# Mutating a nanobody against a bacterial integron gene cassette protein

The target, an integron gene cassette protein from bacteria: MTLQQRDGYSYGTTRDDLRWVISDFAEDNGYAADQCASSTCACGQQVFLLETNEAEGVAQRTCCACGAIHLMGDSAEYAGDHVPLDSHVCICEQGRFEIESAVALYSESNDVRWLYIGCRCSDCSLVGVFASWKCEGGDADAFLANV

The starting binder, a nanobody (VHH): QVQLQESGGGLVQAGGSLTLSCAVSGLKRPITIMGWFRQAPGKEREFVAAIIGPGDKTYYTDSVKGRFTISRDNAKNTVFLQMNSLKPEDTAVYYCAANRHYGWSSYDAERNYNYWGQGTQVTVSS

Co-folded model of the target and the binder:
Amino acid sequence: MTLQQRDGYSYGTTRDDLRWVISDFAEDNGYAADQCASSTCACGQQVFLLETNEAEGVAQRTCCACGAIHLMGDSAEYAGDHVPLDSHVCICEQGRFEIESAVALYSESNDVRWLYIGCRCSDCSLVGVFASWKCEGGDADAFLANV
Amino acid sequence: QVQLQESGGGLVQAGGSLTLSCAVSGLKRPITIMGWFRQAPGKEREFVAAIIGPGDKTYYTDSVKGRFTISRDNAKNTVFLQMNSLKPEDTAVYYCAANRHYGWSSYDAERNYNYWGQGTQVTVSS
């Protein structure tokens, strides 16, 4: 593990570092993360711009290489012209992220209860949960296949 | 559970000063964005000031620039709003707000703040 602390913020270089931070956040939230998946663009790129609306449950990534725009998880069910999205910017003021999404499930179910969107800043290596919200179900395998 | 509690409000004469404080409890992680919003009677709540990240970068709405200063202590558990040269137009309930996540989005959009205090009244008499 290469996780380092600086002024209370976590910095890491590996997928395991990011997943640990997500798991720690999820435990504090009271809904431990059960499964996770990395975002990869169809073009092969793993670095994205991230936009969200937590109140409406919408997350959208834009590939930093090819510009492809992708609604993550079940966001297509809630997205629309009436749902404004806000860009995420790291504390280093850059907005390019590797993204790892994790879900908590309802008890004895494969339905999603919580979504956690973890990011590693490609510029400064900050790792953290950048957005999270309660979900009202949906198959976890289908959800994570679409992150 | 994270809770925000404002203090320092009150009645002050125009031209006077007040310092608002916002105490944060239940915090296990640094809060990346802290902000102040205000709501005057009959108006929508509006952005006042924000302080962001370990570098303490600050932002202000135009009507308070040069008069208000947002800051926080070394432990980052308390945020302050120093209000100088107060005007009757500054009369409002002032709310402290915070984002629960590491990153941040639009600092002036109240929908992006997850934790809110109960508010403290500031009244500026002429």

Every structure and binding effect described here is computed rather than measured. Residues are numbered sequentially along each chain, not by an antibody scheme.

## The site

The target offers several acidic side chains, including D24, D28 and E54 in helices and D86 and E93 in loops. Among them lie nonpolar surfaces: F25 in a helix, Y9 in a strand, V89 and I91 in a loop, and a strand segment that includes G128, V129 and F130.

The starting nanobody uses all three binding loops, or CDRs. In CDR1, K28 and R29 form salt bridges with the helical aspartates. In CDR2, P54 rests against target Y9 and I91, and K57 pairs with target E93. CDR3 reaches target F25 and the strand segment through R100, H101 and Y102, and gathers S105, S106, R111 and N112 around target D86.

Each step mutates the baseline, meaning the best design so far. Mutated positions always belong to the binder.

## Step 1: R to N at position 100, N to T at position 112

Applied to the starting baseline, these mutations are predicted to disfavor binding. Binder R100 lies against target F25 and hydrogen-bonds to target N29, while binder N112 hydrogen-bonds to target D86. Neither replacement holds a steady contact, and binder S106 also loses its bond to D86. The new side chains may lack the reach, but their effects cannot be separated. Both are discarded.

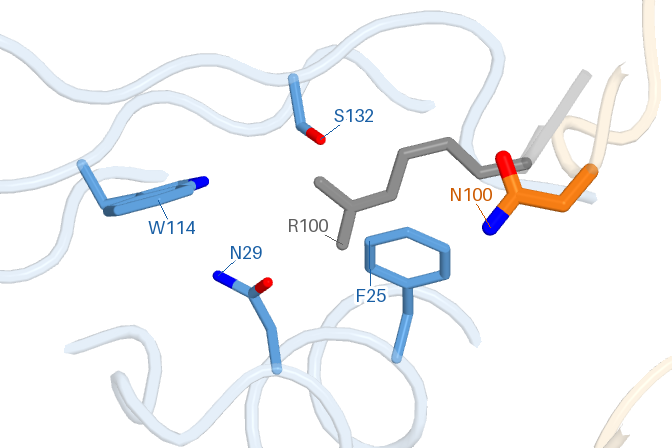
R to N at position 100, with the old side chain gray, the new one orange, and target F25, N29, W114 and S132 blue. The close-ups each come from a single predicted structure, whose polar contacts are dashed; the text goes by what most predictions agree on, which may be fewer bonds.

## Step 2: N to D at position 112

Against the target, the D112 variant is predicted to perform worse than the baseline. Aspartate has nearly the shape of asparagine, but exchanges a hydrogen-bond donor for a negative charge. The bond to target D86 gives way to two like charges close together, and binder S106 again loses its bond. Repulsion is a likely contributor, and N112 stays.

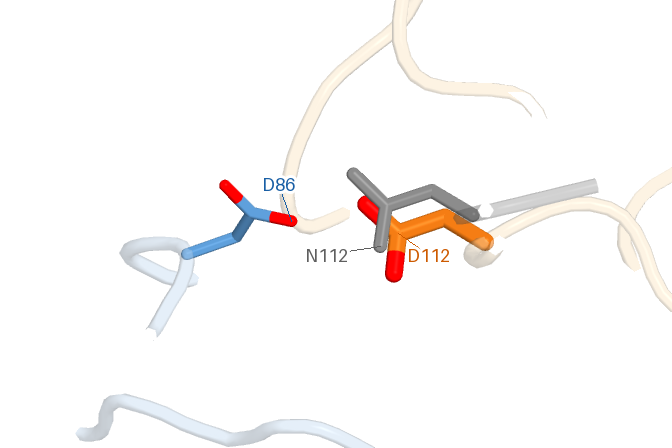
N to D at position 112, beside target D86.

## Step 3: I to L at position 33

With this substitution, the design outperforms the baseline in predicted binding. Neither side chain at this CDR1 position touches the target steadily, so the contacts do not explain the gain. Leucine branches farther from the backbone than isoleucine and might let the loop settle differently, though that is conjecture. L33 joins the baseline.

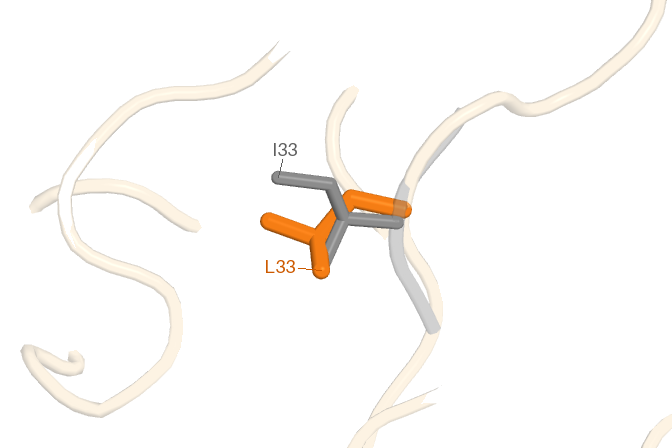
I to L at position 33, with no target residue near enough to draw.

## Step 4: P to Q at position 54, R to F at position 111

Made on the new baseline, this pair strongly disfavors binding in the model. The variant cannot be placed reliably on the target, so only the old contacts can guide us. Binder P54 sets a rigid ring against target Y9 and I91, while binder R111 touches target P84 and forms a salt bridge with D86. Glutamine is flexible and polar, and phenylalanine cannot make a salt bridge. Either change could be responsible, and neither is kept.

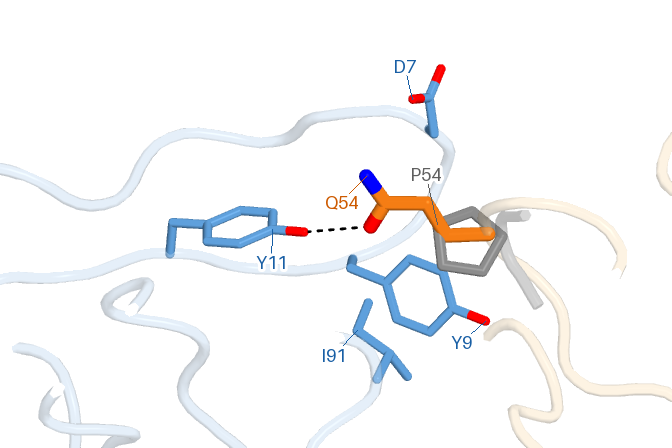
P to Q at position 54, with target D7, Y9, Y11 and I91.

## Step 5: Y to W at position 102, N to D at position 112

This variant is expected to perform far worse than the baseline. Binder W102 keeps the backbone hydrogen bond to target V129 and the packing against G128 and F130, but trades target L126 and V127 for Y9. Binder D112 again brings a negative charge near target D86. Elsewhere, binder R29 and S106 lose hydrogen bonds, and R111 comes away from target P84. This step alone cannot apportion the loss, and both mutations are dropped.

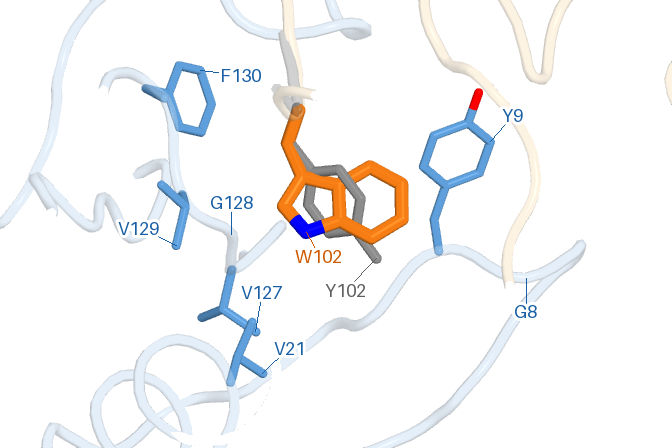
Y to W at position 102, with target residues including Y9 and V127 through F130.

## Step 6: N to D at position 112, alongside L33

Taken singly, this mutation leaves predicted binding far below the baseline. Binder N112 both touches and hydrogen-bonds to target D86, whereas D112 confronts it with a like charge, and the bond from binder S106 disappears. New contacts from binder W104 to target C90 and I91 do not compensate. D112 is thus enough to produce a large loss like that in step 5, which leaves the effect of W102 unknown. The baseline keeps N112.

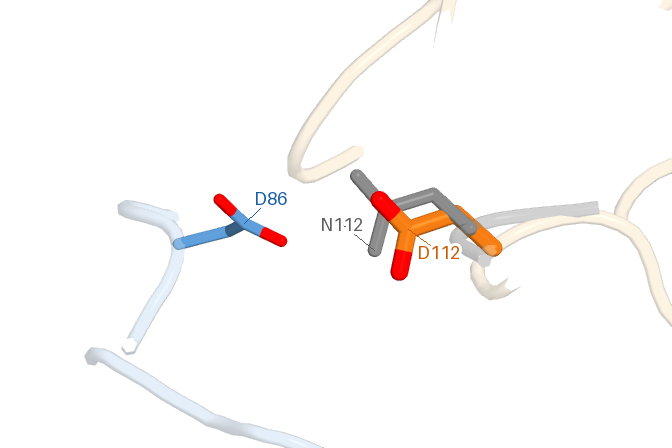
N to D at position 112, shown with target D86.

## Step 7: S to D at position 105

Introduced into the baseline, this mutation is computed to disfavor binding strongly. Binder S105 sits directly against target D86, and with aspartate there, no dependable bound arrangement emerges. Charge repulsion is a reasonable inference, as at position 112, although there are no new contacts to inspect. S105 remains.

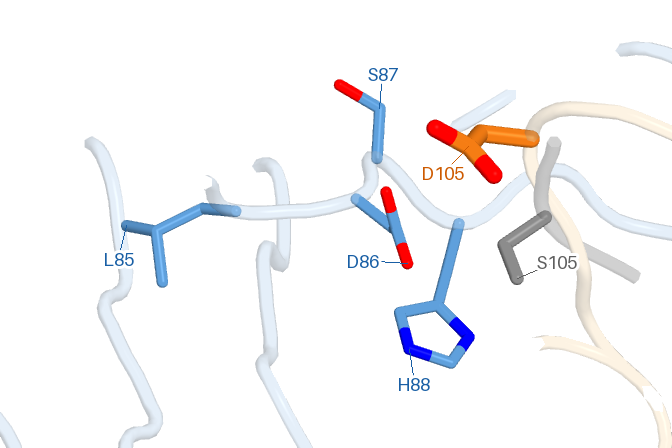
S to D at position 105, with target L85, D86, S87 and H88.

## Step 8: W to F at position 104

The F104 variant fares worse than the baseline in the prediction. The backbone hydrogen bond from this CDR3 residue to target V89 survives, as it involves no side-chain atoms, but the packing against V89 is lost. The smaller ring probably cannot cover the surface that tryptophan does. W104 is retained.

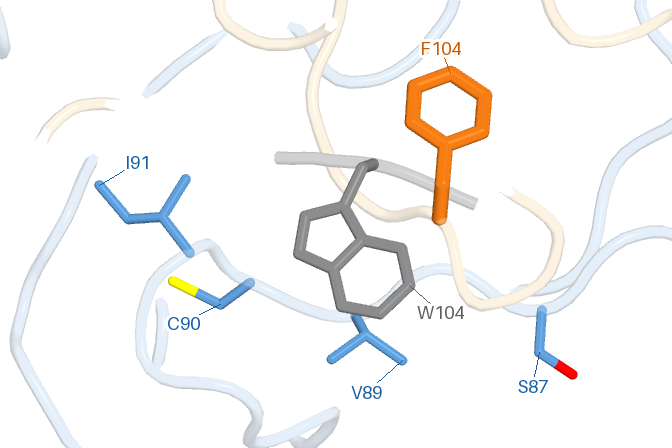
W to F at position 104, with target S87, V89, C90 and I91.

## Step 9: K to I at position 57, Y to P at position 102

Together, these substitutions are predicted to outperform the baseline. Binder I57 gives up the salt bridge to target E93 and only grazes it. Binder P102 still meets target L126, G128 and F130, and exchanges V127 for Y9. Proline has no backbone NH, and the backbone bond to target V129 disappears. Neighboring binder H101 now bonds to that backbone instead, releasing target S132.

A design can therefore improve while losing attractive-looking interactions. The contacts do not clearly say why, or which mutation helps. Both enter the baseline beside L33.

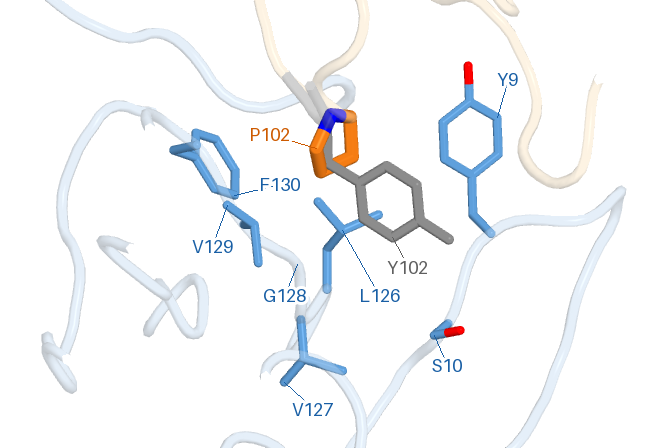
Y to P at position 102, with target Y9, S10 and L126 through F130.

## Step 10: R to M at position 100, P to S at position 102

Applied to this baseline, the pair is expected to disfavor binding. Binder M100 fails to hold arginine's contact with target F25. Binder S102 restores the backbone bond to target V129 and keeps G128 and F130, but no longer reaches Y9 or L126. With packing lost at both positions, the cost cannot be assigned to either. The baseline is unchanged.

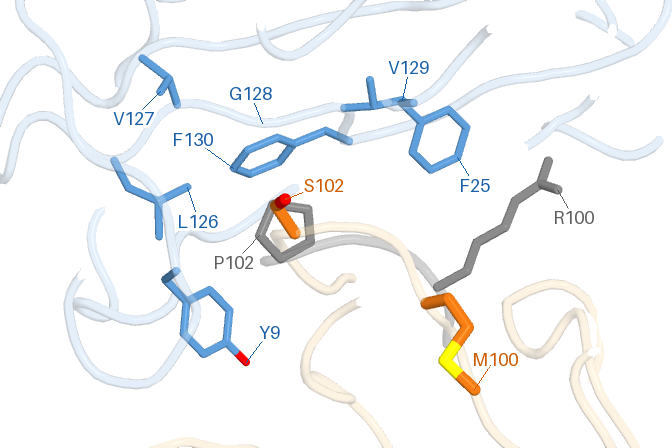
P to S at position 102 and R to M at position 100, with target Y9, F25 and L126 through F130.

## Step 11: P to Y at position 102, S to G at position 105

Against the target, the modelled variant performs far worse than the baseline. Returning tyrosine to position 102 recovers the backbone bond to target V129, while binder G105 only brushes target D86, S87 and H88. Glycine removes a side chain and adds backbone freedom, which might loosen CDR3, but the tyrosine may also contribute. Neither mutation is carried forward.

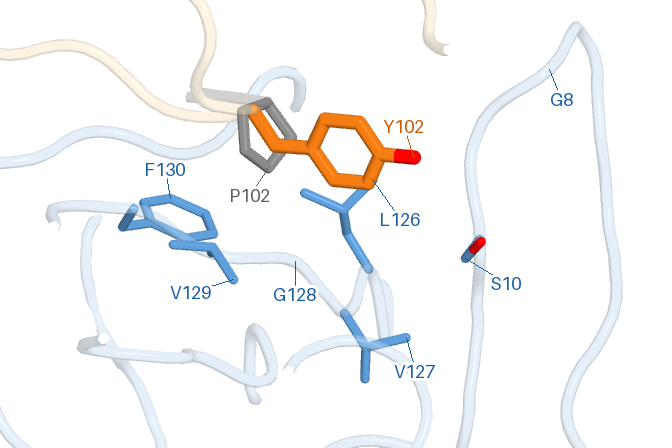
P to Y at position 102, with target G8, S10 and L126 through F130.

## Step 12: S to A at position 105

This substitution roughly matches the baseline in predicted binding. Alanine rests against target D86 as serine does, suggesting that the hydroxyl is dispensable and a small side chain is sufficient. With no clear gain, S105 stays.

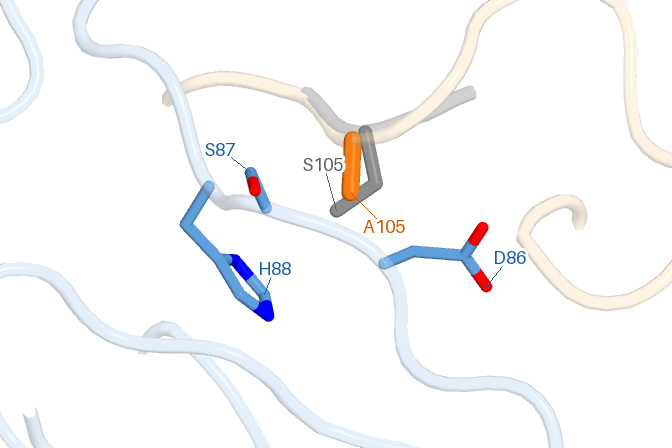
S to A at position 105, with target D86, S87 and H88.

## Step 13: I to L at position 57

On the baseline, this mutation is computed to be about neutral for binding. Both isomers make only glancing contact with target E93, so their different branching probably has little to act on. I57 is kept.

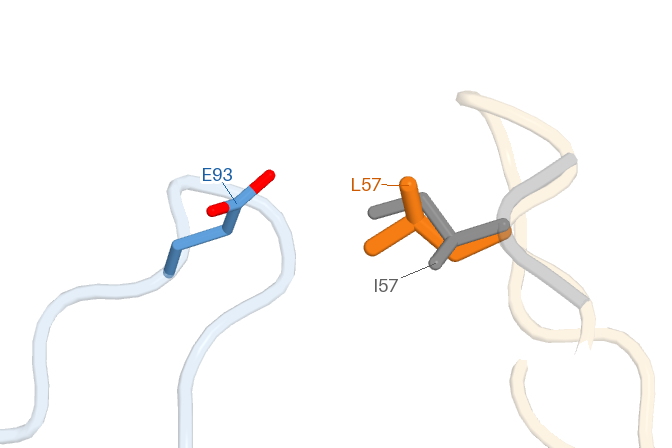
I to L at position 57, near target E93.

## Step 14: S to E at position 105

The E105 variant is predicted to bind less well than the baseline. Glutamate keeps the contact with target D86 and adds one with target H88, yet it also places an acid beside an acid, which probably outweighs the extra packing. Its length may let the charge escape more easily than aspartate's in step 7, though the baselines differ. S105 stays again.

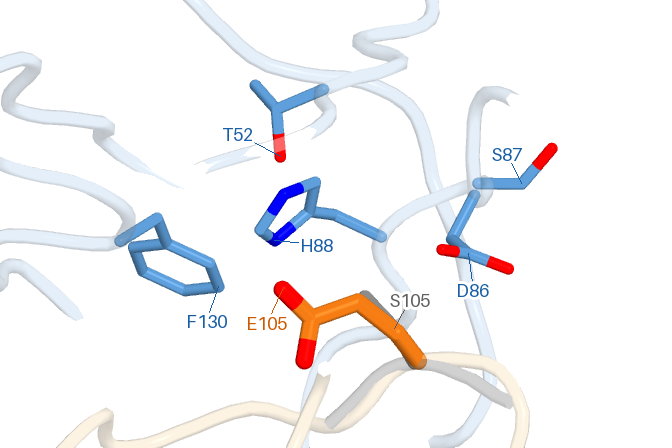
S to E at position 105, with target T52, D86, S87, H88 and F130.

## Step 15: K to H at position 28, P to S at position 30

With these CDR1 substitutions, the design underperforms the baseline in the model. Binder K28 lies against target D28, which the shorter, mostly neutral histidine scarcely reaches. Binder S30 keeps proline's contacts with target G8 and Y9 and adds a hydrogen bond to the backbone of D7. Losing either the lysine's charge or the proline's rigidity could outweigh that bond. Both mutations are set aside.

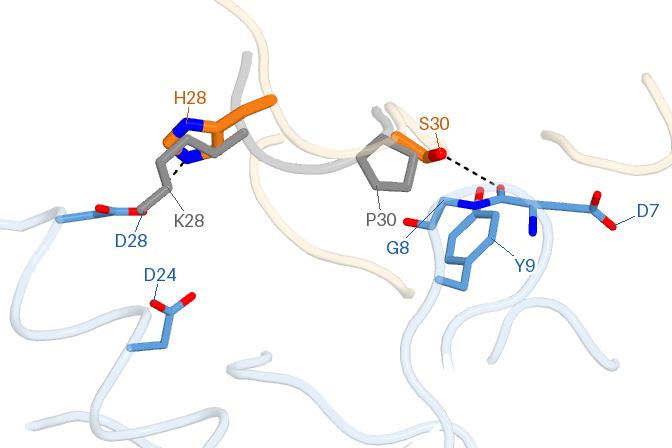
P to S at position 30 and K to H at position 28, with target D7, G8, Y9, D24 and D28.

## Step 16: R to L at position 100

Applied alone to the baseline, this mutation is predicted to disfavor binding strongly. Leucine might seem a natural partner for target F25, but it makes no lasting contact, and binder N112 also loses its hydrogen bond to target D86. Asparagine and methionine likewise miss F25. Arginine's length and its flat, charged tip, which can interact with aromatic rings, may supply what all three lack. R100 remains.

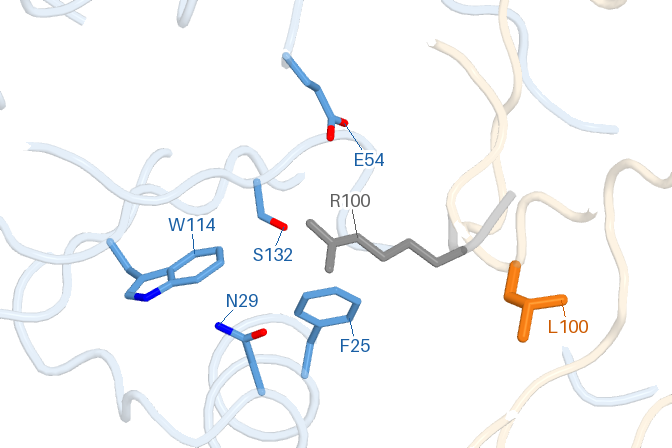
R to L at position 100, with target F25, N29, E54, W114 and S132.

## Step 17: P to A at position 102

Against the target, the A102 variant is predicted to perform better than the baseline. Alanine gives up target Y9 and L126, keeps G128 and F130, and regains the backbone hydrogen bond to V129. Binder H101 shifts its hydrogen bonding back to target S132, and binder I57 settles against target E93.

A plausible reading is that alanine combines compactness with a free backbone NH. Serine makes the same contacts in step 10, where the accompanying M100 obscures its effect. A102 is adopted.

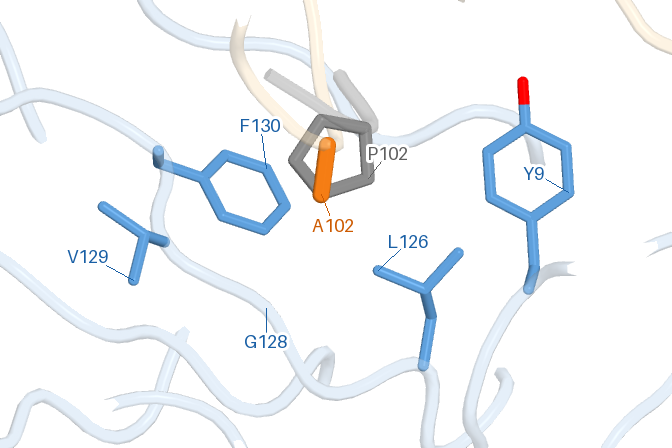
P to A at position 102, with target Y9, L126, G128, V129 and F130.

## The resulting design

The best design overall: QVQLQESGGGLVQAGGSLTLSCAVSGLKRPITLMGWFRQAPGKEREFVAAIIGPGDITYYTDSVKGRFTISRDNAKNTVFLQMNSLKPEDTAVYYCAANRHAGWSSYDAERNYNYWGQGTQVTVSS

It carries I to L at position 33, K to I at position 57, and Y to A at position 102, reached by way of proline. Its predicted binding is far better than that of the starting nanobody, and its interface is modelled with confidence.

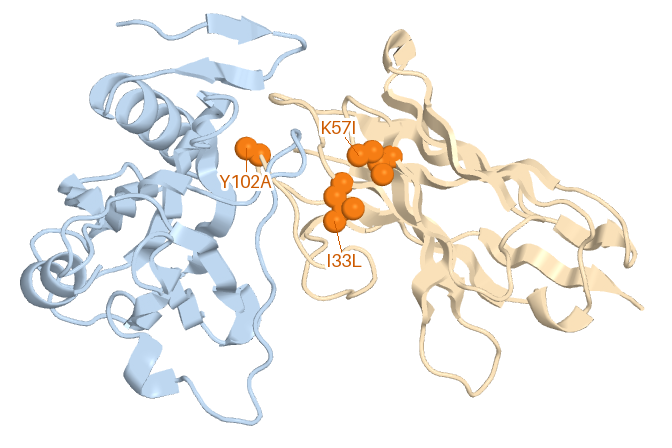
The whole final complex, with the target pale blue, the binder pale orange, and side chains that differ from the start as orange spheres.

## What this target wants from a binder

The predictions favor an interface carried mainly by CDR3. They prefer arginine at position 100 against target F25 and tryptophan at 104 against target V89. Along the target strand, the best design combines H101, which is never varied, with a small alanine at 102 whose backbone can bond to target V129.

Around target D86, the favored arrangement has hydrogen-bond donors and a positive charge, supplied by binder S106, N112 and R111, plus a small neutral residue at 105, either serine or alanine. Outside CDR3, leucine is preferred at 33, and isoleucine and leucine serve about equally at 57. Binder K28 and R29 complement the acidic helix, while P30 and P54 meet target Y9, although none of these four is tested alone.

The changes to avoid, on these predictions, are trading R100 for a shorter neutral residue, shrinking W104 and, most consistently, placing an acidic side chain at 105 or 112, next to target D86.